# Recognition of Ferrous Iron Transport Protein A by a Nanobody

The target was ferrous iron transport protein A from Bacillota, a small protein associated with bacterial uptake of Fe(II). Its site combined helical and strand surfaces, where hydrophobic side chains lay beside polar groups and exposed backbone.

Target sequence: MTLDQAQRGQVLQIRDIKEQRMRVQALRFGLTPGCTIQCVETLPAGPVIVRRNRQELALGRGLARLVVVEPAAAEDSGRS

Starting nanobody: QVQLVESGGGSVQAGGSLRLSCAASGSTLSSYSVGWFRQAPGKEREGVAALIGDGGSTYYANSVKGRFTVSLDNAKNTVYLQMNSLKPEDTALYYCAAVEGAIASLSNLGVYDYWGQGTQVTVSA

Modelled complex:
């Protein structure tokens, strides 16, 4: 899934950032493949708010669409 | 190099309004995220509001949500902070800051490459 599809409260691991330019931007904020982030808030037509290492970041939806994530919660076995 | 200059600060009674401007030179702000920050005496600098650089979406601290609005005038290359229903606790030196791209933070000040000099806002009871 992509980060723009995340729900509030989900713990996610970044798998990929689809564009080189966007990877460079994200790296400045410590967002790389393998990082674990928590979705703090999603605003309709607004940014996706995530927390990493006690810092909150607001990502524009265009960038969030390019961030491939997967559930990082233990037991994300797909039971739900 | 981007240079940022704030203006529009001043003194106002509680309940009043002010509009701050952050005028940029050296590059257009349309591809930048711009954050507004404030620092009251004896306190740490805190994030107030941000405009995100790839869609113009906005993000506000809870303490100002519903009272403050951030916007961009591309023709003037200026970001505004409209402050309504001002309270004495809004008294602070207000700064704008910019970083290229579509990410902003109100808590991580170290990511911003460019900062203005600040403009003082004083709200009397």
């Amino acid at each position: 899934m992509t980060l723009d599809q995340a729900q509030r409260g989900q713990v996610l691991q970044i798998r990929d950032i689809k564009e080189q330019r966007m990877r460079v931007q994200a790296l400045r904020f410590g967002l790389t493949p393998g990082c674990t982030i928590q979705c703090v808030e999603t605003l309709p037509a607004g940014p996706v708010i995530v927390r990493r290492n006690r810092q909150e970041l607001a990502l524009g939806r265009g960038l969030a669409r390019l961030v491939v994530v997967e559930p990082a919660a233990a037991e994300d076995s797909g039971r739900s | 190099q981007v240079q940022l200059v704030e203006s529009g600060g001043g003194s106002v009674q509680a309940g009043g309004s002010l509009r701050l401007s952050c005028a940029a030179s050296g590059s257009t702000l349309s591809s930048y995220s711009v954050g507004w920050f404030r620092q009251a005496p004896g306190k740490e600098r805190e994030g107030v509001a941000a405009l995100i650089g790839d869609g113009g979406s906005t993000y506000y601290a809870n303490s100002v949500k519903g009272r403050f609005t951030v916007s961009l005038d591309n023709a003037k290359n200026t970001v505004y902070l409209q402050m309504n229903s001002l309270k004495p606790e809004d008294t602070a030196l207000y700064y704008c800051a910019a970083v290229e791209g579509a990410i902003a933070s109100l808590s991580n000040l170290g990511v911003y490459d460019y900062w203005g000099q600040g403009t003082q806002v004083t709200v009397s009871a």

Residues are numbered sequentially along each chain, not by an antibody scheme. The binder approached the site with CDR2 and CDR3, and its starting sequence served as the first lead. All structures and outcomes were computed, and none was tested at the bench.

## 1. Y59W + D113N

The binder's Y59, in CDR2, lay against target I49 and A58 and hydrogen-bonded to E56. Its D113, in CDR3, formed a salt bridge with target R28. The predicted verdict on binding was favorable, and the mutant became the current lead, carrying both changes forward.

W59 covered target I49, E56, L57 and A58, while N113 only grazed R28. Binder S105 and S107 lost their hydrogen bonds to the E56 backbone. The broader indole may have outweighed these polar losses, although neither change was examined alone.

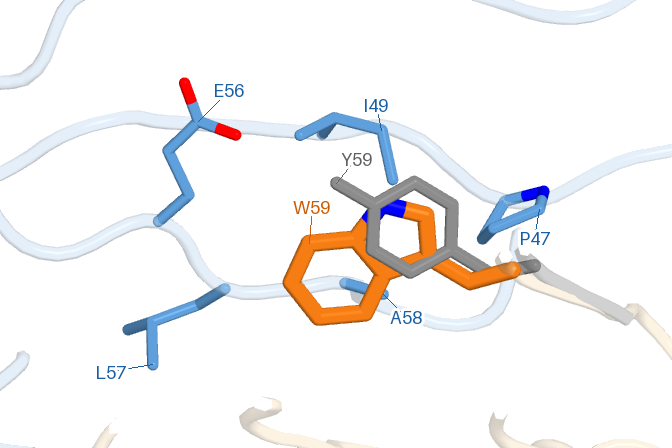
Y59W beside target I49, E56, L57 and A58, with the old side chain gray, the new one orange and target residues blue. Throughout, dashed lines are the polar contacts of just the one model drawn; the text follows the consensus of the predictions, so the two can differ.

## 2. I52P + Y112L

Binder I52, in CDR2, rested on target P47 and A58, and Y112, in CDR3, brushed R28. Predicted binding moved sharply downward, and the lead stood.

The mutant could not be placed reliably on the target, so its contacts were unknown. Proline restricts the backbone and removes an amide hydrogen, which might have distorted CDR2, but losing the aromatic ring at 112 could also have mattered.

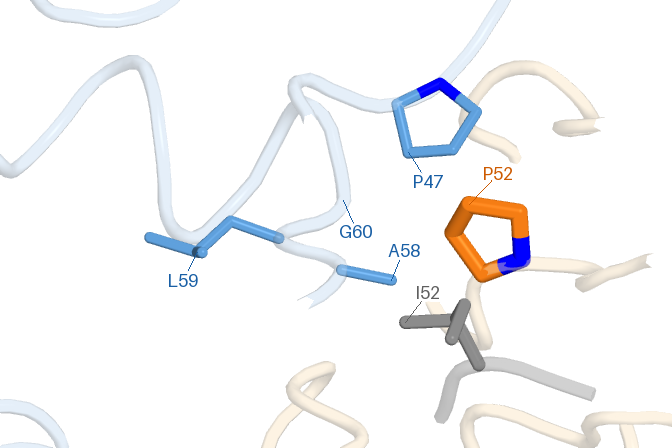
I52P near target P47, A58, L59 and G60.

## 3. A102G + V111L

In CDR3, A102 made backbone hydrogen bonds to target Q25 and G60 and touched L63. V111 contacted target R28 and F29, with a backbone hydrogen bond to R28. The pair was predicted to render the binder far less potent than the current lead.

G102 kept only the G60 bond, and L111 only the F29 contact. New hydrogen bonds from binder D54 to the backbone of target G62 and L63 did not compensate. A more flexible glycine, a differently branched leucine, or both may have unseated the loop.

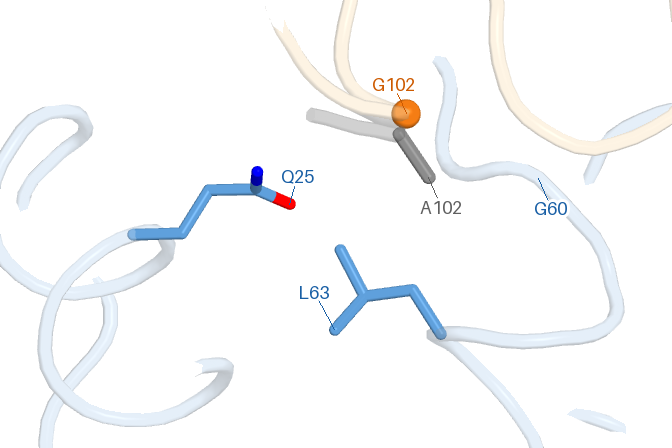
A102G with target Q25, G60 and L63.

## 4. E100L + V111D

Binder E100, in CDR3, skimmed target Q25, while V111 sat against R28 and F29. This mutant lost affinity in the prediction and was set aside.

L100 found no lasting partner. D111 retained the backbone bond to R28 and the F29 contact, but formed no salt bridge with the arginine. A carboxylate beside an aromatic ring may have paid the cost of shedding water for little return.

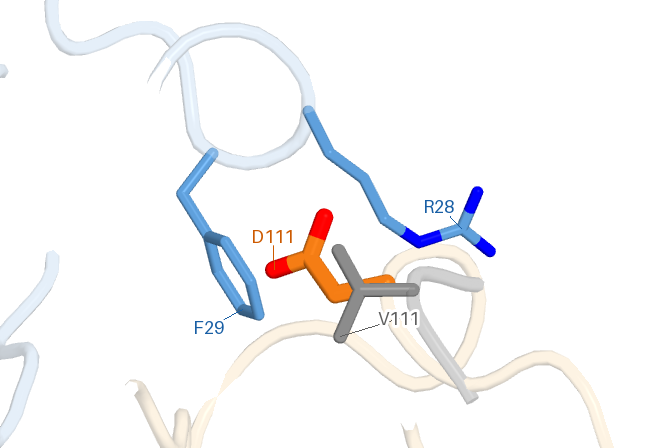
V111D beside target R28 and F29.

## 5. I103Q + S105R

Binder I103, in CDR3, nestled among target Q25, A26, F29, L59 and L63, and nearby S105 touched F29. Against the target, these changes made for a much worse predicted binder.

No dependable binding arrangement emerged. Glutamine would have brought a polar amide into a largely hydrophobic pocket, and arginine a long, charged chain into a serine's space. Either could have disrupted the fit.

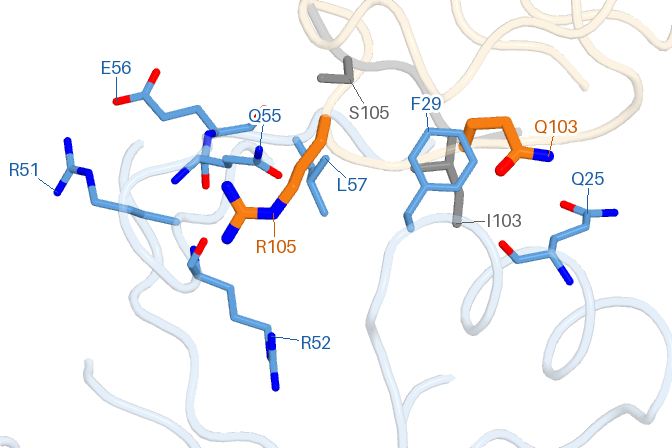
I103Q + S105R laid onto the earlier design's pose, near target Q25, F29, Q55, E56 and L57.

## 6. S57R + S107A

Binder S57, in CDR2, lay against target P47, and S107, in CDR3, had marginal contact with Q55 and E56. Of the current lead and this mutant, the better predicted binder was the lead.

R57 hydrogen-bonded to the backbone of target P44 and A45 and reached G46, P47 and R61, while A107 made no consistent contact. The binder's new arginine thus approached the target's R61, and repulsion between like charges may have outweighed the added contacts.

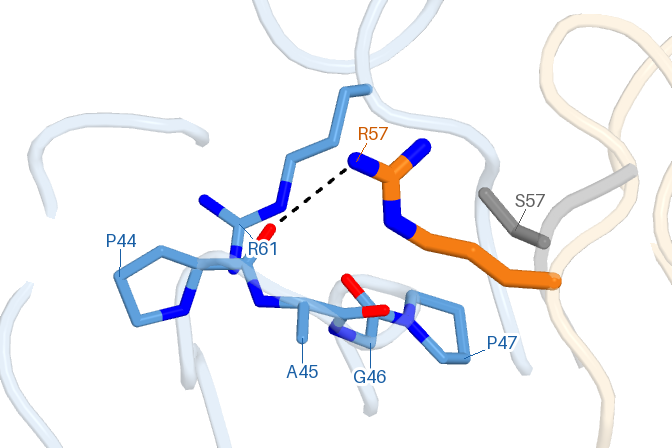
S57R with target P44, A45, G46, P47 and R61.

## 7. W59Y + V111I

Binder W59 spanned target I49, E56, L57 and A58, and V111 engaged R28 and F29. The computed verdict was strongly unfavorable, leaving the lead in place.

Y59 reached only I49 and A58, and I111 kept F29 but lost R28. Binder I103 also slipped from target Q25 and A26, although S105 and N108 regained hydrogen bonds to E56 and Q55, respectively. The spread of the losses suggested a shifted CDR3 as well as a smaller aromatic footprint.

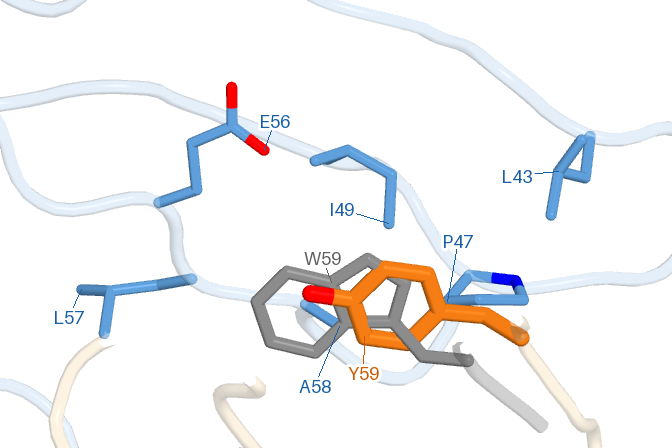
W59Y against target I49, E56, L57 and A58.

## 8. S57G + S105T

Binder S57 touched target P47, and S105 touched F29. Predicted binding moved upward, and the mutant became the current lead, adding both changes to Y59W + D113N.

T105 kept the F29 contact and hydrogen-bonded to the backbone of target E56. G57 only grazed P47, and binder D54 and I103 lost contact with G60 and Q25, respectively. Threonine, bearing both a methyl and a hydroxyl, plausibly suited a position between a ring and exposed backbone, though glycine may have contributed by relaxing CDR2.

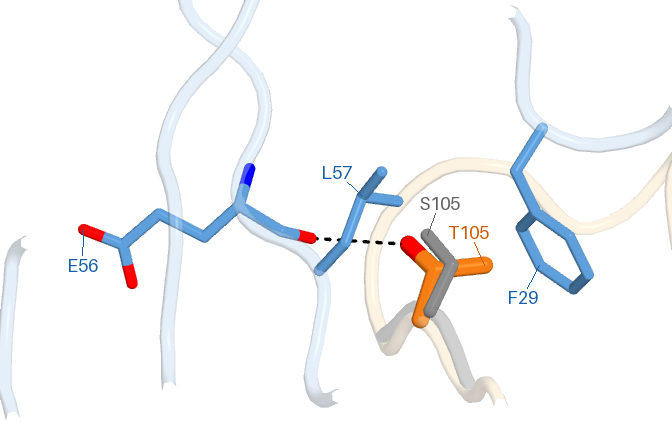
S105T among target F29, E56 and L57.

## 9. G101L + N108Y

Two CDR3 residues sat at the margins, G101 brushing target Q25 and N108 brushing Q55. The changes were expected to leave the binder less potent than the current lead.

L101 gained contacts with target Q25, R28 and F29, whereas Y108 only skimmed F29 and Q55. Binder I103 lost its contact with A26, so the added bulk may have nudged it out of position.

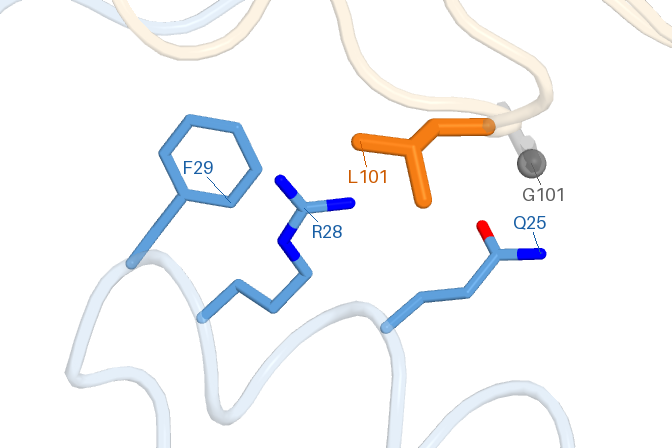
G101L beside target Q25, R28 and F29.

## 10. W59M + A104F

Binder W59 covered the target strands, and A104, in CDR3, formed a backbone-to-backbone hydrogen bond with target A58. The mutant lost a great deal of predicted affinity.

M59 touched only I49. F104 preserved the hydrogen bond and added contact with A58. A flexible methionine probably replaced the flat indole poorly, although crowding by phenylalanine could not be excluded.

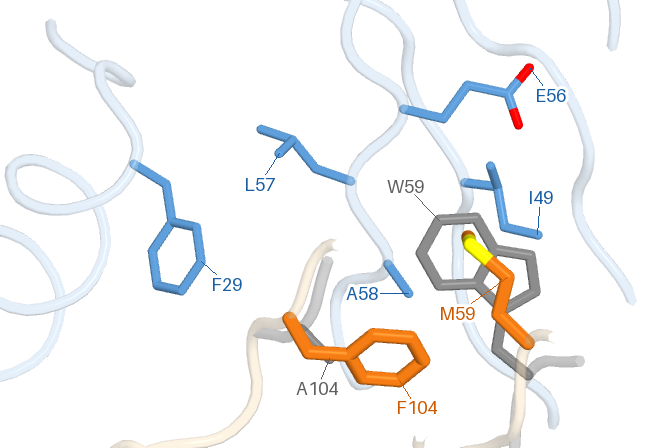
W59M + A104F with target F29, I49, E56, L57 and A58.

## 11. I52L + W59Y

In CDR2, I52 met target P47 and A58, while W59 met I49, E56, L57 and A58. The changes made for an essentially unchanged binder in the prediction, and the lead was retained.

L52 exchanged P47 for L59, and Y59 lay on I49 and A58 with a hydrogen bond to E56. Binder I103 and T105 gained contact with target Q25 and L57, respectively. Tyrosine was therefore tolerated in this setting, which hinted that V111I, or the lack of the E56 bond, had contributed to the decline of mutant 7.

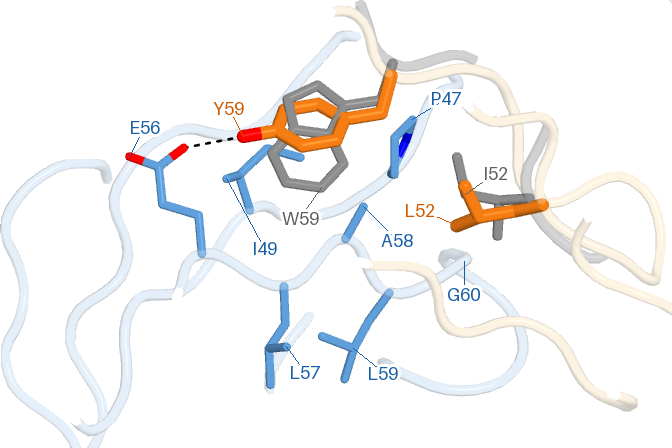
I52L + W59Y near target P47, I49, E56, A58 and L59.

## 12. D54W + G110Y

Neither D54 in CDR2 nor G110 in CDR3 had a persistent partner on the target. Between the current lead and the mutant, neither was predicted to bind appreciably better, so the lead stayed.

W54 remained unengaged, and Y110 made only glancing contact with target R28. The rings apparently added little because they had almost no surface to cover.

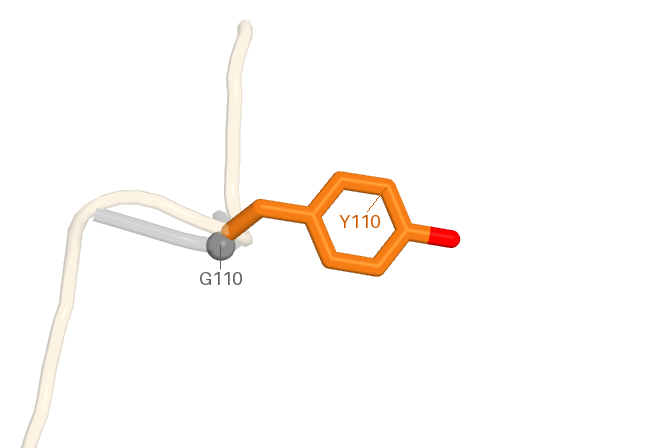
G110Y, with no target residue close enough to be drawn.

## 13. I52R + A102P

Binder I52 lay on target P47 and A58, and A102 bonded through its backbone to Q25 and G60 while touching L63. The modelled verdict on binding was strongly unfavorable.

The complex had no trustworthy geometry. Arginine would have put a charge on a nonpolar patch, and proline would have constrained a hydrogen-bonding stretch of backbone. Their separate effects were unresolved.

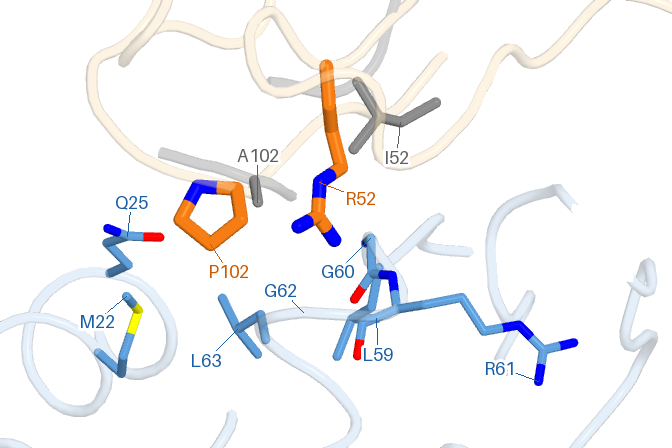
I52R + A102P laid onto the earlier design's pose, near target Q25, L59, G60, R61 and L63.

## 14. I52L + I103T

Binder I52 contacted target P47 and A58, and I103 filled the pocket lined by A26, F29, L59 and L63. The direction of predicted binding was steeply downward.

L52 kept both partners and added L59. T103 lost A26 and L63, and binder A102 lost its bond to Q25. Since I52L had been tolerated in mutant 11, the likelier cause was the smaller, more polar threonine underfilling the pocket.

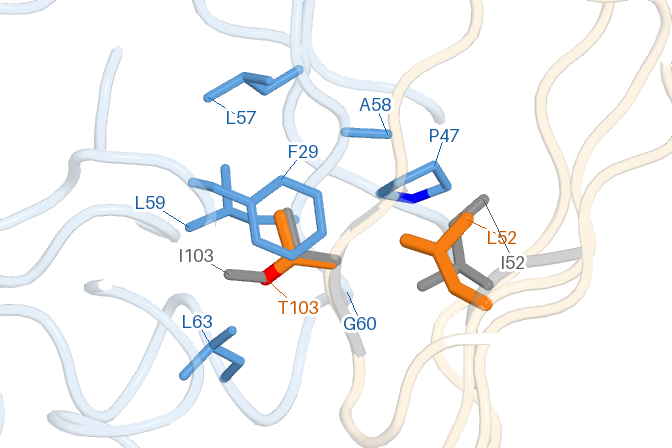
I52L + I103T with target F29, P47, A58, L59 and L63.

## 15. T105S + V111G

Binder T105 and V111 both touched target F29, with T105 also bonded to the E56 backbone and the backbone of V111 to R28. The pair was predicted to make the binder less potent than the current lead.

S105 preserved both interactions, while G111 kept the R28 bond but left F29. Binder V99 and N108 picked up contact with that ring, yet A102 lost Q25 and I103 lost L59. Removing the valine side chain may have loosened CDR3, with a possible contribution from threonine's missing methyl.

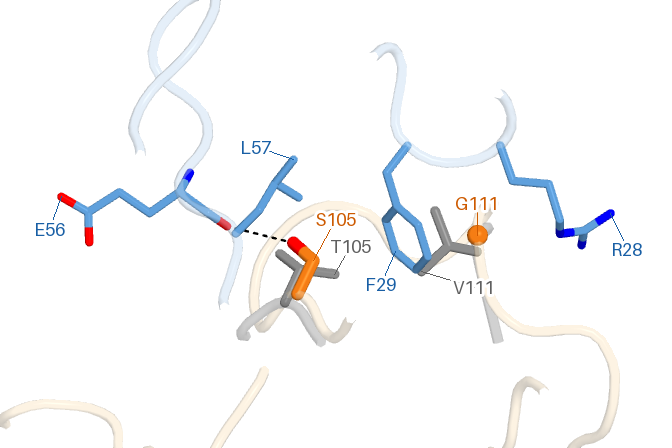
T105S + V111G with target R28, F29, E56 and L57.

## 16. W59F + I103P

Binder W59 stretched from target I49 across E56, L57 and A58, while I103 contacted A26, F29, L59 and L63. The mutant's computed affinity fell far below that of the lead.

F59 retained only A58, and P103 only F29 and L63. Both replacements were nonpolar, which suggested that hydrophobicity was insufficient without matching size and shape.

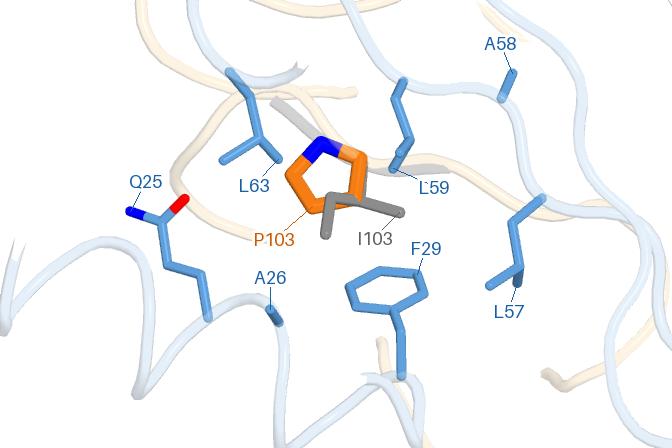
I103P among target A26, F29, L59 and L63.

## 17. T58F + V111L

Binder T58, in CDR2, grazed target P47, and V111 touched F29 while its backbone bonded to R28. These changes made for a worse predicted binder, and the lead was kept.

F58 merely brushed target L43 and P47. L111 held F29 but lost the R28 bond, as in mutant 3, and a new backbone bond from binder E100 to Q25 did not make up for it. Leucine may have displaced the backbone from the position that valine allowed.

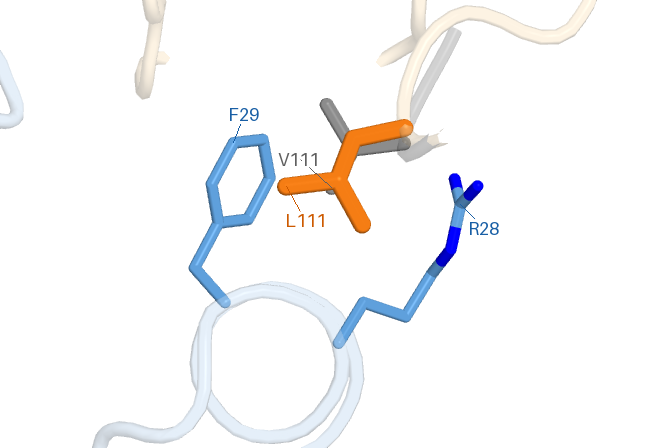
V111L beside target R28 and F29.

## The best design and what the target favored

Mutant 8, carrying S57G + Y59W + S105T + D113N, was the best design overall. It was predicted to bind better than the starting nanobody, with a confidently modelled interface.

Final sequence: QVQLVESGGGSVQAGGSLRLSCAASGSTLSSYSVGWFRQAPGKEREGVAALIGDGGGTWYANSVKGRFTVSLDNAKNTVYLQMNSLKPEDTALYYCAAVEGAIATLSNLGVYNYWGQGTQVTVSA

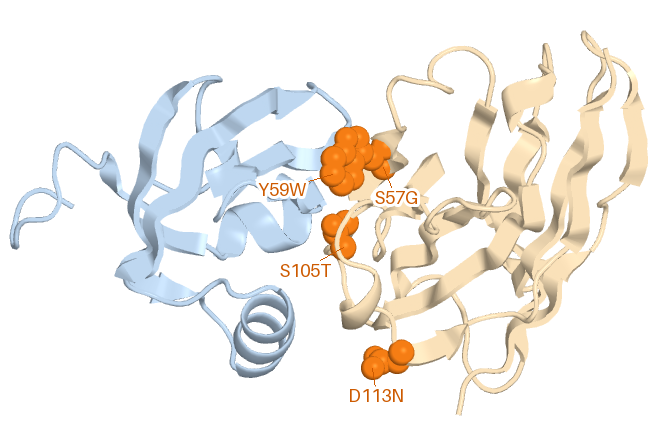
The whole final complex, with the target pale blue, the binder pale orange and side chains differing from the start as orange spheres.

Because changes came in pairs, preferences at single positions remained inferences. In CDR3, the predictions favored isoleucine at 103, filling the target pocket of A26, F29, L59 and L63. Alanines on either side presented backbone to the target, A102 to Q25 and G60 and A104 to A58. Target F29 was best served by a small hydroxyl-bearing residue at 105, preferably threonine, which also reached the E56 backbone, and by valine at 111, whose backbone held R28. Binder V99 also lay against R28, and the original salt bridge from position 113 appeared dispensable.

In CDR2, the predictions favored a branched hydrophobic residue at 52 near target P47 and A58, a small residue at 57, and tryptophan at 59 over I49 and E56 to A58, with tyrosine acceptable in one setting. They disfavored mutants with polar or shortened side chains at 103, proline at 52, 102 or 103, arginine near target R61, or any of the replacements tried for V111. Extra bulk at the rim brought no predicted gain, and was best avoided where it could disturb the hydrophobic pocket and its flanking backbone hydrogen bonds.